# Side-chain replacements in an antibody against nascent polypeptide-associated complex protein

The target was an archaeal nascent polypeptide-associated complex protein: MFKMNPSDMKKMMKRMGINVDVEEVKDAERVLIETSGDKNFVVEQPSVTFLKMKGQTIIYVIGSLKEIEKEETTHQKRELEILEDDVQLVAAEAGVSLEEARKALEITNGDIAQAIMLLSAKKG

The starting antibody Fv had heavy (HC) and light (LC) chains, each numbered sequentially: VH: QVQLQQSGPRLVRPSQTLSLTCAISGDSVTNNAYSWSWIRQSPSRGLEWLGRTFYIGRALNYYAVSVKSRITVNPDTSRNQFTLQLNSVTPEDTALYYCARAPLLSRRDSVFAYWGQGTLVTVSS VL: QSALTQPASVSGSPGQSITISCTGTSSDVGAVKYVSWYQQHPDKAPKVLLYDVSRRPSGVSSRFSGSKSGNTASLTISGLQAEDQADYHCSSPGSALTVVFGGGTKLTVL

Structure prediction before any mutation:
């Protein structure tokens, strides 16, 4: 069974005249492949490596592939919880009402930096 | 890959200012997907989060109540680093100091996956 | 002291399962629903074992699992090994982008 680490793969591709940047994804929890069919695919606790080339990225995933029902995919999706303290923080930093801050946090899926930036651009 | 490299003095006298620097490689202090924190550890208090900064064209800073009156955490965008200043130190500030990166989302992803090597700072006469 | 209470120490023998608790002490019961766990060996920085109560980052053994019941999060280590001897810390979000750590638990493997 042939197995090549990212460094060896980079050397092999460079020998073939292909420049590639190799990046390991630390802390990859899972890879989810959503399809138009009845089933999705998941690899839990995968080893994930990006092979970045000109105009393309190849994603190299090692792990146990499972088929899952689409309903199971939605059960694994975490419910967004927006805290009132964060709403108050965004409102204060952007100079907007609490309602506006909450909506911005909802739009940005809880990303505080993006919510502040979104609101600041609107005020201008 | 992200790496955090700390520097700064290891001995500080009481009433002086403790200053530490965390240099970032493999990422940018201006990357607004993340925040940059200082965390310290002592036998009496264990791990203690001190404060964080993140950059959105300007720095935003948030601090633990216990040190809020004495602490400043600032990004240095020209050197791709961030700093800790802790004023008016006492021997109670003797600790092993770490810098760390965490995602910036509402409550859910304050997970410190990348840490500096640690700097033991002694506050003593 | 800490808003998150952990036992000071726990011990177990190789092959056993052990559990470390992390209990919220504030009226904000929701604080423990986003608990993270860290393992720390001597002279090393903490390493993430679990986040969001039970999710494991890539490269963390499935022997580490997490759960939550009421205001208490639990880290369970199954198949205890000598290298599991370390300090274990829980953490949870505080108010306004702050973070709270538990007091830490020293695990001894006998």
């Amino acid at each position: 069974m042939f197995k090549m680490n990212p460094s060896d793969m980079k050397k092999m591709m460079k020998r073939m005249g292909i420049n590639v940047d190799v990046e390991e994804v630390k802390d990859a929890e899972r890879v989810l492949i959503e399809t138009s069919g009845d089933k999705n695919f998941v690899v839990e606790q995968p080893s994930v490596t990006f092979l970045k080339m000109k105009g393309q990225t190849i994603i190299y995933v090692i792990g146990s592939l499972k088929e899952i029902e689409k309903e199971e995919t939605t059960h694994q999706k975490r419910e967004l919880e927006i805290l009132e303290d964060d709403v108050q923080l965004v409102a204060a930093e952007a100079g907007v009402s609490l309602e506006e801050a909450r909506k911005a946090l909802e739009i940005t899926n809880g990303d505080i930096a993006q919510a502040i930036m979104l609101l600041s651009a609107k005020k201008g | 890959q992200v790496q955090l490299q700390q520097s700064g003095p290891r001995l500080v006298r009481p009433s002086q200012t403790l200053s530490l620097t965390c240099a970032i490689s493999g990422d940018s202090v201006t990357n607004n997907a993340y925040s940059w924190s200082w965390i310290r550890q002592s036998p009496s208090r264990g791990l203690e989060w001190l404060g964080r900064t993140f950059y959105i064209g300007r720095a935003l800073n948030y601090y633990a109540v216990s040190v809020k009156s004495r602490i400043t955490v600032n990004p240095d965008t020209s050197r791709n680093q961030f700093t800790l200043q802790l004023n008016s130190v006492t021997p109670e500030d003797t600790a092993l100091y770490y810098c760390a990166r965490a995602p910036l989302l509402s409550r859910r992803d304050s997970v410190f996956a990348y840490w500096g090597q640690g700097t033991l700072v002694t506050v003593s006469s | 002291q800490s808003a998150l209470t952990q036992p000071a120490s726990v011990s177990g023998s190789p092959g056993q399962s052990i559990t470390i608790s992390c209990t919220g002490t504030s009226s904000d019961v929701g604080a423990v629903k986003y608990v993270s766990w860290y393992q720390q060996h001597p002279d090393k920085a903490p390493k993430v074992l679990l986040y969001d109560v039970s999710r494991r980052p890539s490269g963390v053994s499935s022997r580490f699992s997490g759960s939550k019941s009421g205001n208490t999060a639990s880290l369970t280590i199954s198949g205890l090994q000598a290298e599991d001897q370390a300090d274990y810390h829980c953490s949870s979000p505080g108010s306004a982008l702050t973070v709270v750590f538990g007091g830490g638990t020293k695990l001894t493997v006998l």

Every complex we will discuss was modelled, and every binding outcome was predicted rather than measured.

## HC R58E and HC R107L

We begin with the HC R58E, HC R107L mutant, whose predicted binding was far weaker than that of the parent sequence. HC R58 had grazed target E93 and I116, while HC R107 had rested against target L83. The mutant could not be placed reliably, so repulsion between the new glutamate and target E93 was only a plausible explanation. The parent stayed.

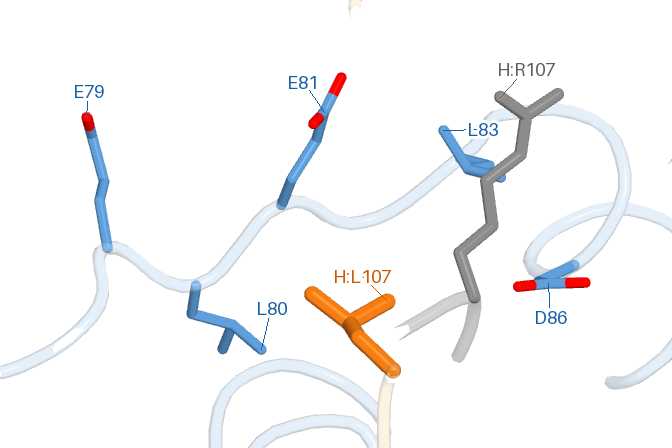
HC R107L is overlaid on the parent's pose near target E79, L80, E81, L83 and D86, with the old side chain gray, the new one orange and target residues blue. Throughout, dashed lines are the polar contacts of just the one model drawn; the text counts only contacts that most of the models share.

## HC F54I and LC D52Y

The mutant carrying HC F54I and LC D52Y was predicted to bind worse. LC D52 had formed a salt bridge with target R78, which a neutral tyrosine could not reproduce, and HC F54 had just brushed target A113. Without a dependable structure, neither replacement could be singled out, and both were dropped.

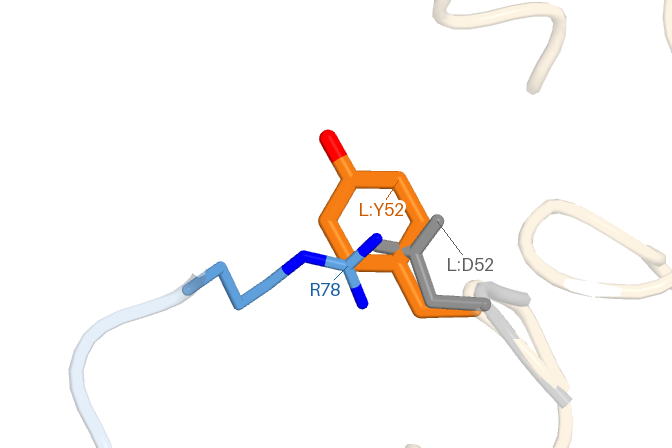
LC D52Y is overlaid on the parent's pose beside target R78.

## HC L105S and LC S95G

With HC L105S and LC S95G, the modelled binder held the target about as firmly as before. The small serine kept little of the leucine's contact with target D111, while the glycine just reached target D86. The binder shifted, losing the hydrogen bond from HC N32 to target Q114 and the salt bridge from LC D52 to target R78. The contacts did not explain why this cost so little. The parent was retained.

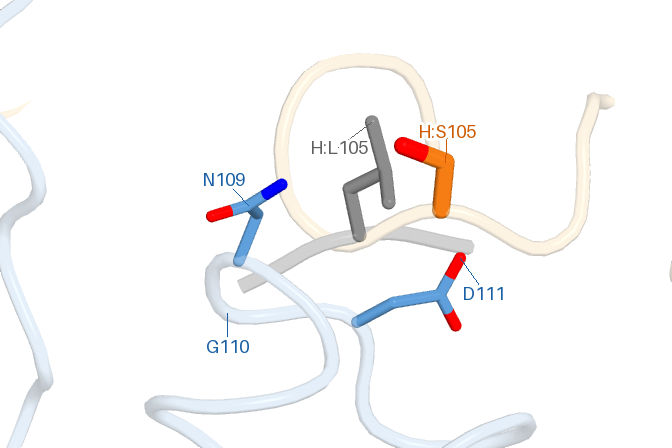
HC L105S is shown with target N109, G110 and D111.

## HC N32L, HC R107A, LC R55T and LC S95A

By prediction, HC N32L, HC R107A, LC R55T and LC S95A left the antibody binding less tightly. Leucine could not supply the hydrogen bond from HC N32 to target Q114, and alanine offered target L83 less surface than HC R107 had. Those costs may have outweighed removing the positive charge of LC R55 beside target R78, although no trustworthy pose emerged. None was kept.

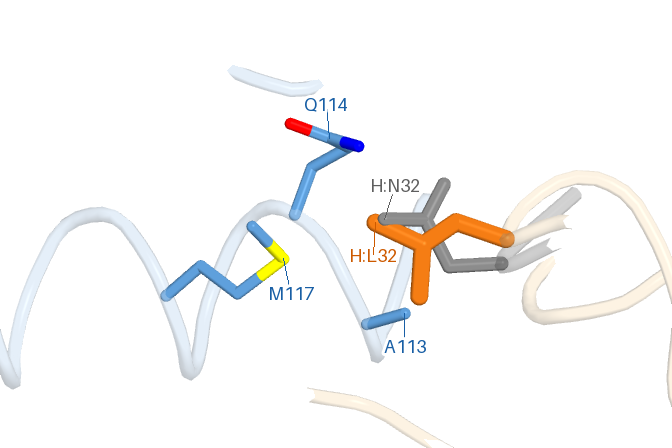
HC N32L is overlaid on the parent's pose near target A113, Q114 and M117.

## HC R108F and LC S95P

The computed affinity of the HC R108F, LC S95P mutant came out ahead of the parent's. HC R108 had hydrogen-bonded to the backbone of target E79, but had also pressed a positive charge against target R78. The phenylalanine made no lasting contact, whereas the proline met target D85, which the serine had not.

The binder also shifted. It lost the LC D52 salt bridge, but HC L104 gained a backbone hydrogen bond with target I112, and HC S106 reached target I82 and bonded to the backbone of target L83. Less repulsion or better seating could have explained the gain. This mutant became the parent sequence.

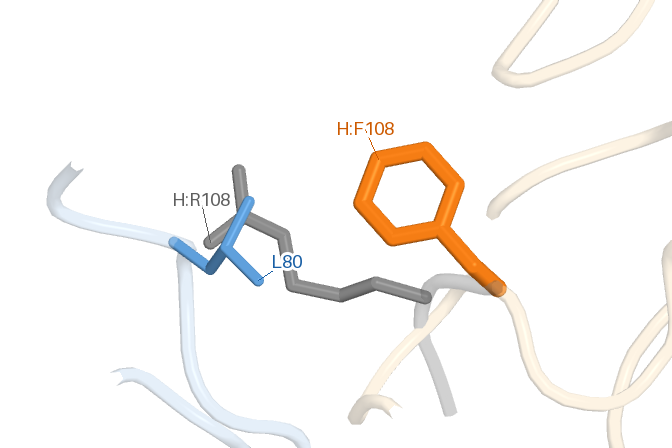
HC R108F is shown near target L80, with the old binder overlaid on the new pose.

## HC R58L and LC L97Y

Next came HC R58L with LC L97Y, and here predicted binding was far weaker than the parent's. LC L97 had nestled against target L89 and I112, a hydrophobic patch where tyrosine may have been too bulky. Replacing HC R58 also removed a positive charge near target E93. No reliable complex was available to check either idea, and the parent stood.

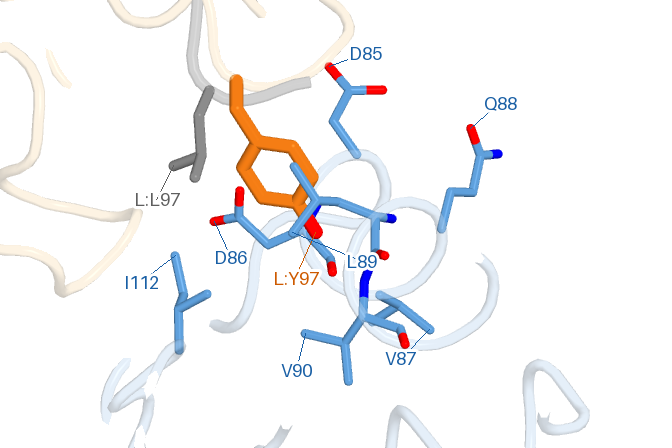
LC L97Y is overlaid on the parent's pose among target residues including D85, D86, L89 and I112.

## HC F108M and LC L97D

The HC F108M, LC L97D mutant was predicted to bind far worse, and its placement was uncertain. HC F108 had no stable contact to lose, so the likelier cause was the aspartate, whose charge would be costly to bury against target L89 and I112. Both replacements were discarded.

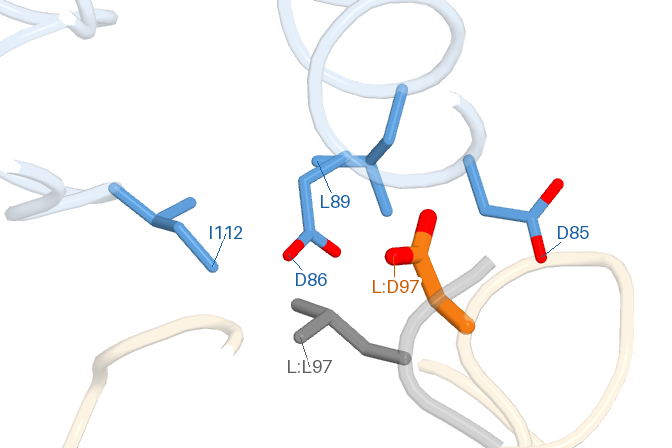
LC L97D is overlaid on the parent's pose near target D85, D86, L89 and I112.

## HC L105Y and HC S106A

With HC L105Y and HC S106A, the modelled binder held the target less firmly. HC S106 had hydrogen-bonded to target D86 and to the backbones of target L83 and G110. The mutant sat differently, with the alanine touching target D111 and making a backbone hydrogen bond to it. The tyrosine lay against target Q114, whereas the leucine had met target D111. Losing the serine hydroxyl may have loosened an anchor, though the larger ring could also have moved the loop. The parent stayed.

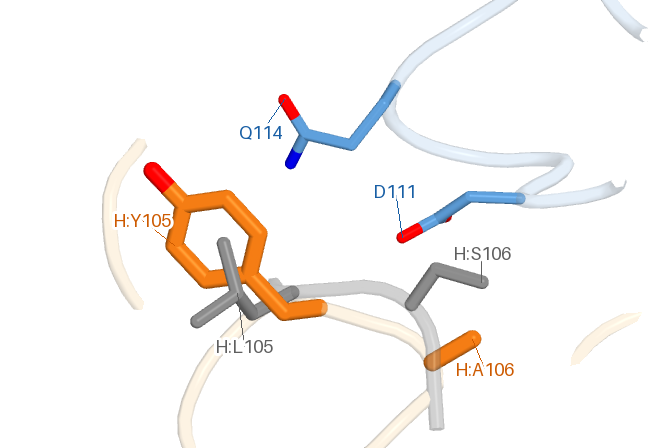
HC S106A and HC L105Y are shown with target D111 and Q114, with the old binder overlaid on the new pose.

## HC N32D, HC F54L, HC R107G and HC F108R

Together, HC N32D, HC F54L, HC R107G and HC F108R left the antibody binding far less tightly in the prediction. In the parent, HC N32 had bonded to target Q114, HC F54 had covered target A113 and I116, and HC R107 had lain along target E81 and L83. A new charge and a lost aromatic ring might have spoiled the fit against the target helix, but no credible pose was available to show it. The set was dropped.

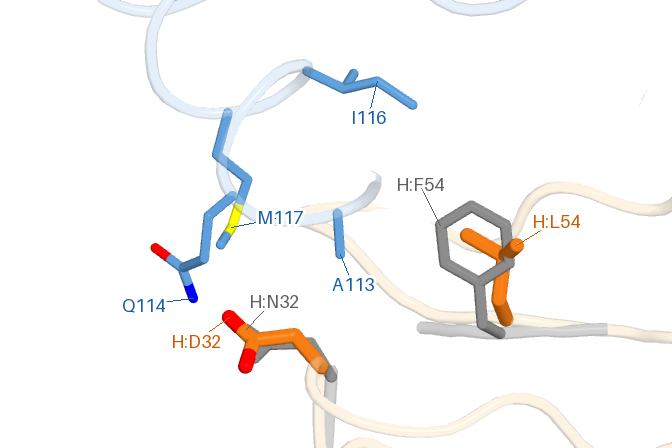
HC N32D and HC F54L are overlaid on the parent's pose near target A113, Q114, I116 and M117.

## HC A33S and HC L105I

Set against the parent, the predicted affinity of the HC A33S, HC L105I mutant came out ahead. Neither residue at HC position 33 engaged the target steadily. The isoleucine kept the contact with target D111 and added target G110, suggesting that branching nearer the backbone suited this target loop. Both replacements entered the parent sequence.

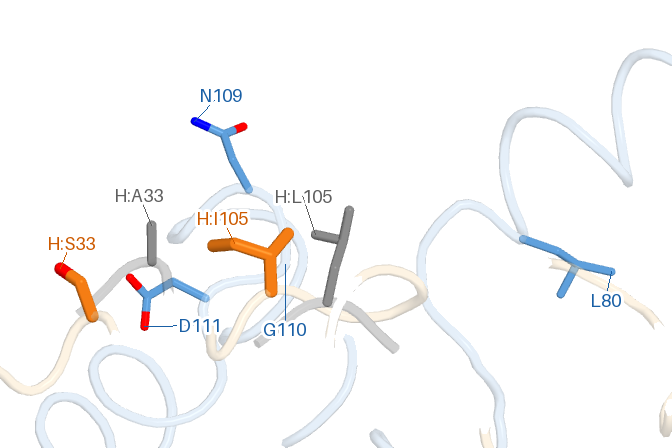
HC L105I and HC A33S are shown with target L80, N109, G110 and D111.

## HC L60I and HC I105L

For the mutant pairing HC L60I with HC I105L, computed binding was far weaker than the parent's. HC position 60 touched target E93 with either side chain, but the restored HC L105 only skimmed target N109, G110 and D111. That again pointed to isoleucine at HC position 105, although HC L60I may have contributed to so large a loss. Neither was kept.

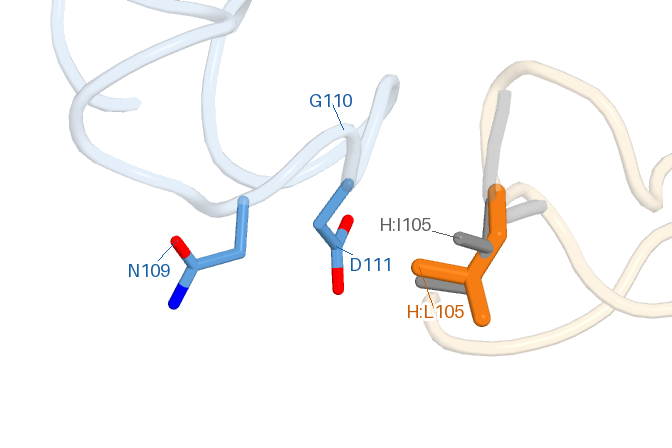
HC I105L is shown with target N109, G110 and D111, with the old binder overlaid on the new pose.

## HC L60E and HC S106T

The HC L60E, HC S106T mutant bound far worse, according to the prediction. HC L60 had leaned on target E93, where a glutamate would bring like charges together. Threonine preserved the hydroxyl of HC S106, but its extra methyl might have crowded target I82, D86 and G110. With no well-defined pose, both explanations remained inferences, and the parent stood.

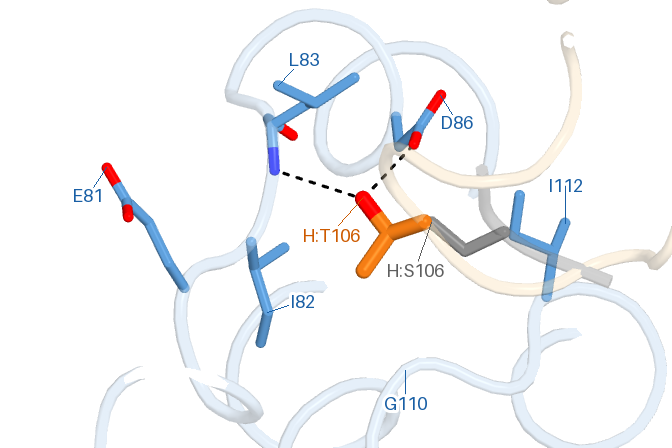
HC S106T is shown with target E81, I82, L83, D86, G110 and I112.

## HC S106I and LC A96K

With HC S106I and LC A96K, the modelled binder held the target far less firmly. The isoleucine reached target L80 and I112 and kept the backbone bond with target G110, but lost the hydrogen bonds to target L83 and D86. Other contacts with target G110 and L83 also disappeared, while LC position 96 stayed peripheral. Added hydrophobic contact apparently could not substitute for the serine's polar bonds. The parent was retained.

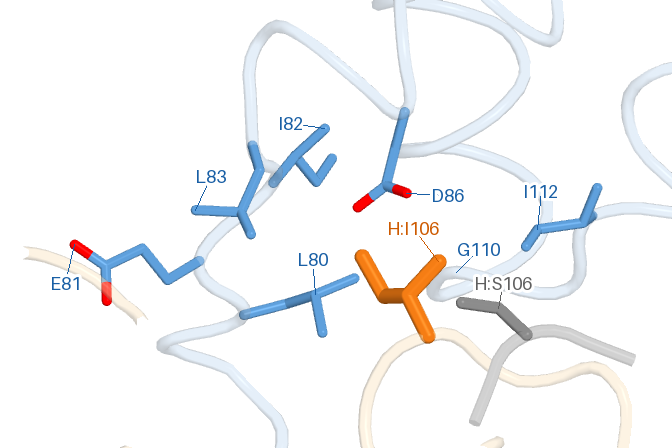
HC S106I is shown among target residues including L80, L83, D86, G110 and I112.

## HC I56V, HC R107G, HC F108R and HC D109A

HC I56V, HC R107G, HC F108R and HC D109A were predicted to leave the antibody binding more tightly. The valine preserved the contacts with target A113, I116 and M117, and the alanine removed a negative charge beside target D86. The glycine gave up a salt bridge to target E81, but the binder shifted, and LC K33 formed one instead while LC Y34 bonded to that glutamate's backbone.

Relief of acidic repulsion may have outweighed HC R108 returning near target R78 and HC F54 leaving target A113. Notice that HC R107G and HC F108R had also appeared in a losing mutant, so their own worth remained unclear. All four replacements were carried forward.

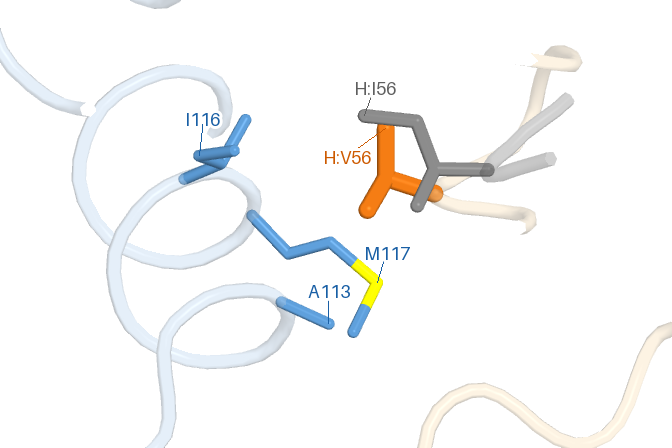
HC I56V is shown with target A113, I116 and M117.

## The design with HC A33S, I56V, L105I, R107G and D109A, and LC S95P

That last mutant was the best overall, with a confidently modelled interface and far better predicted binding than the start: VH: QVQLQQSGPRLVRPSQTLSLTCAISGDSVTNNSYSWSWIRQSPSRGLEWLGRTFYVGRALNYYAVSVKSRITVNPDTSRNQFTLQLNSVTPEDTALYYCARAPLISGRASVFAYWGQGTLVTVSS VL: QSALTQPASVSGSPGQSITISCTGTSSDVGAVKYVSWYQQHPDKAPKVLLYDVSRRPSGVSSRFSGSKSGNTASLTISGLQAEDQADYHCSSPGPALTVVFGGGTKLTVL

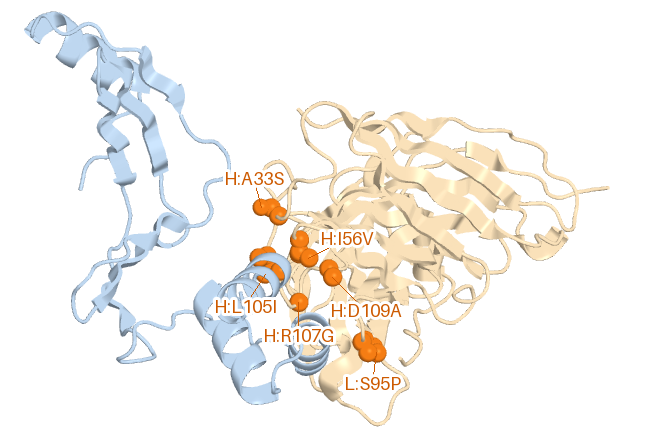
The whole final complex is shown with the target pale blue, the binder pale orange and side chains that differ from the start as orange spheres.

So what did this target want? The predictions favored a heavy-chain loop fitted closely to the target's backbone. HC S106 offered a small hydroxyl-bearing side chain to target L83 and D86, HC I105 set a branched hydrophobic one against target G110 and D111, and HC L104 paired its backbone with target I112.

Around that loop, the favored design placed modest nonpolar side chains against the target's helices, at HC V56, HC L60, LC P95 and LC L97. It also met acids with positive or hydrogen-bonding partners: LC K33 and LC Y34 at target E81, and HC R58 and HC Y62 at target E93.

Because replacements always came in groups, each preference was an inference. With that caution, the predictions argued against replacing HC S106, putting a bulky or charged residue at LC position 97, or bringing acidic side chains close to target D86 and E93.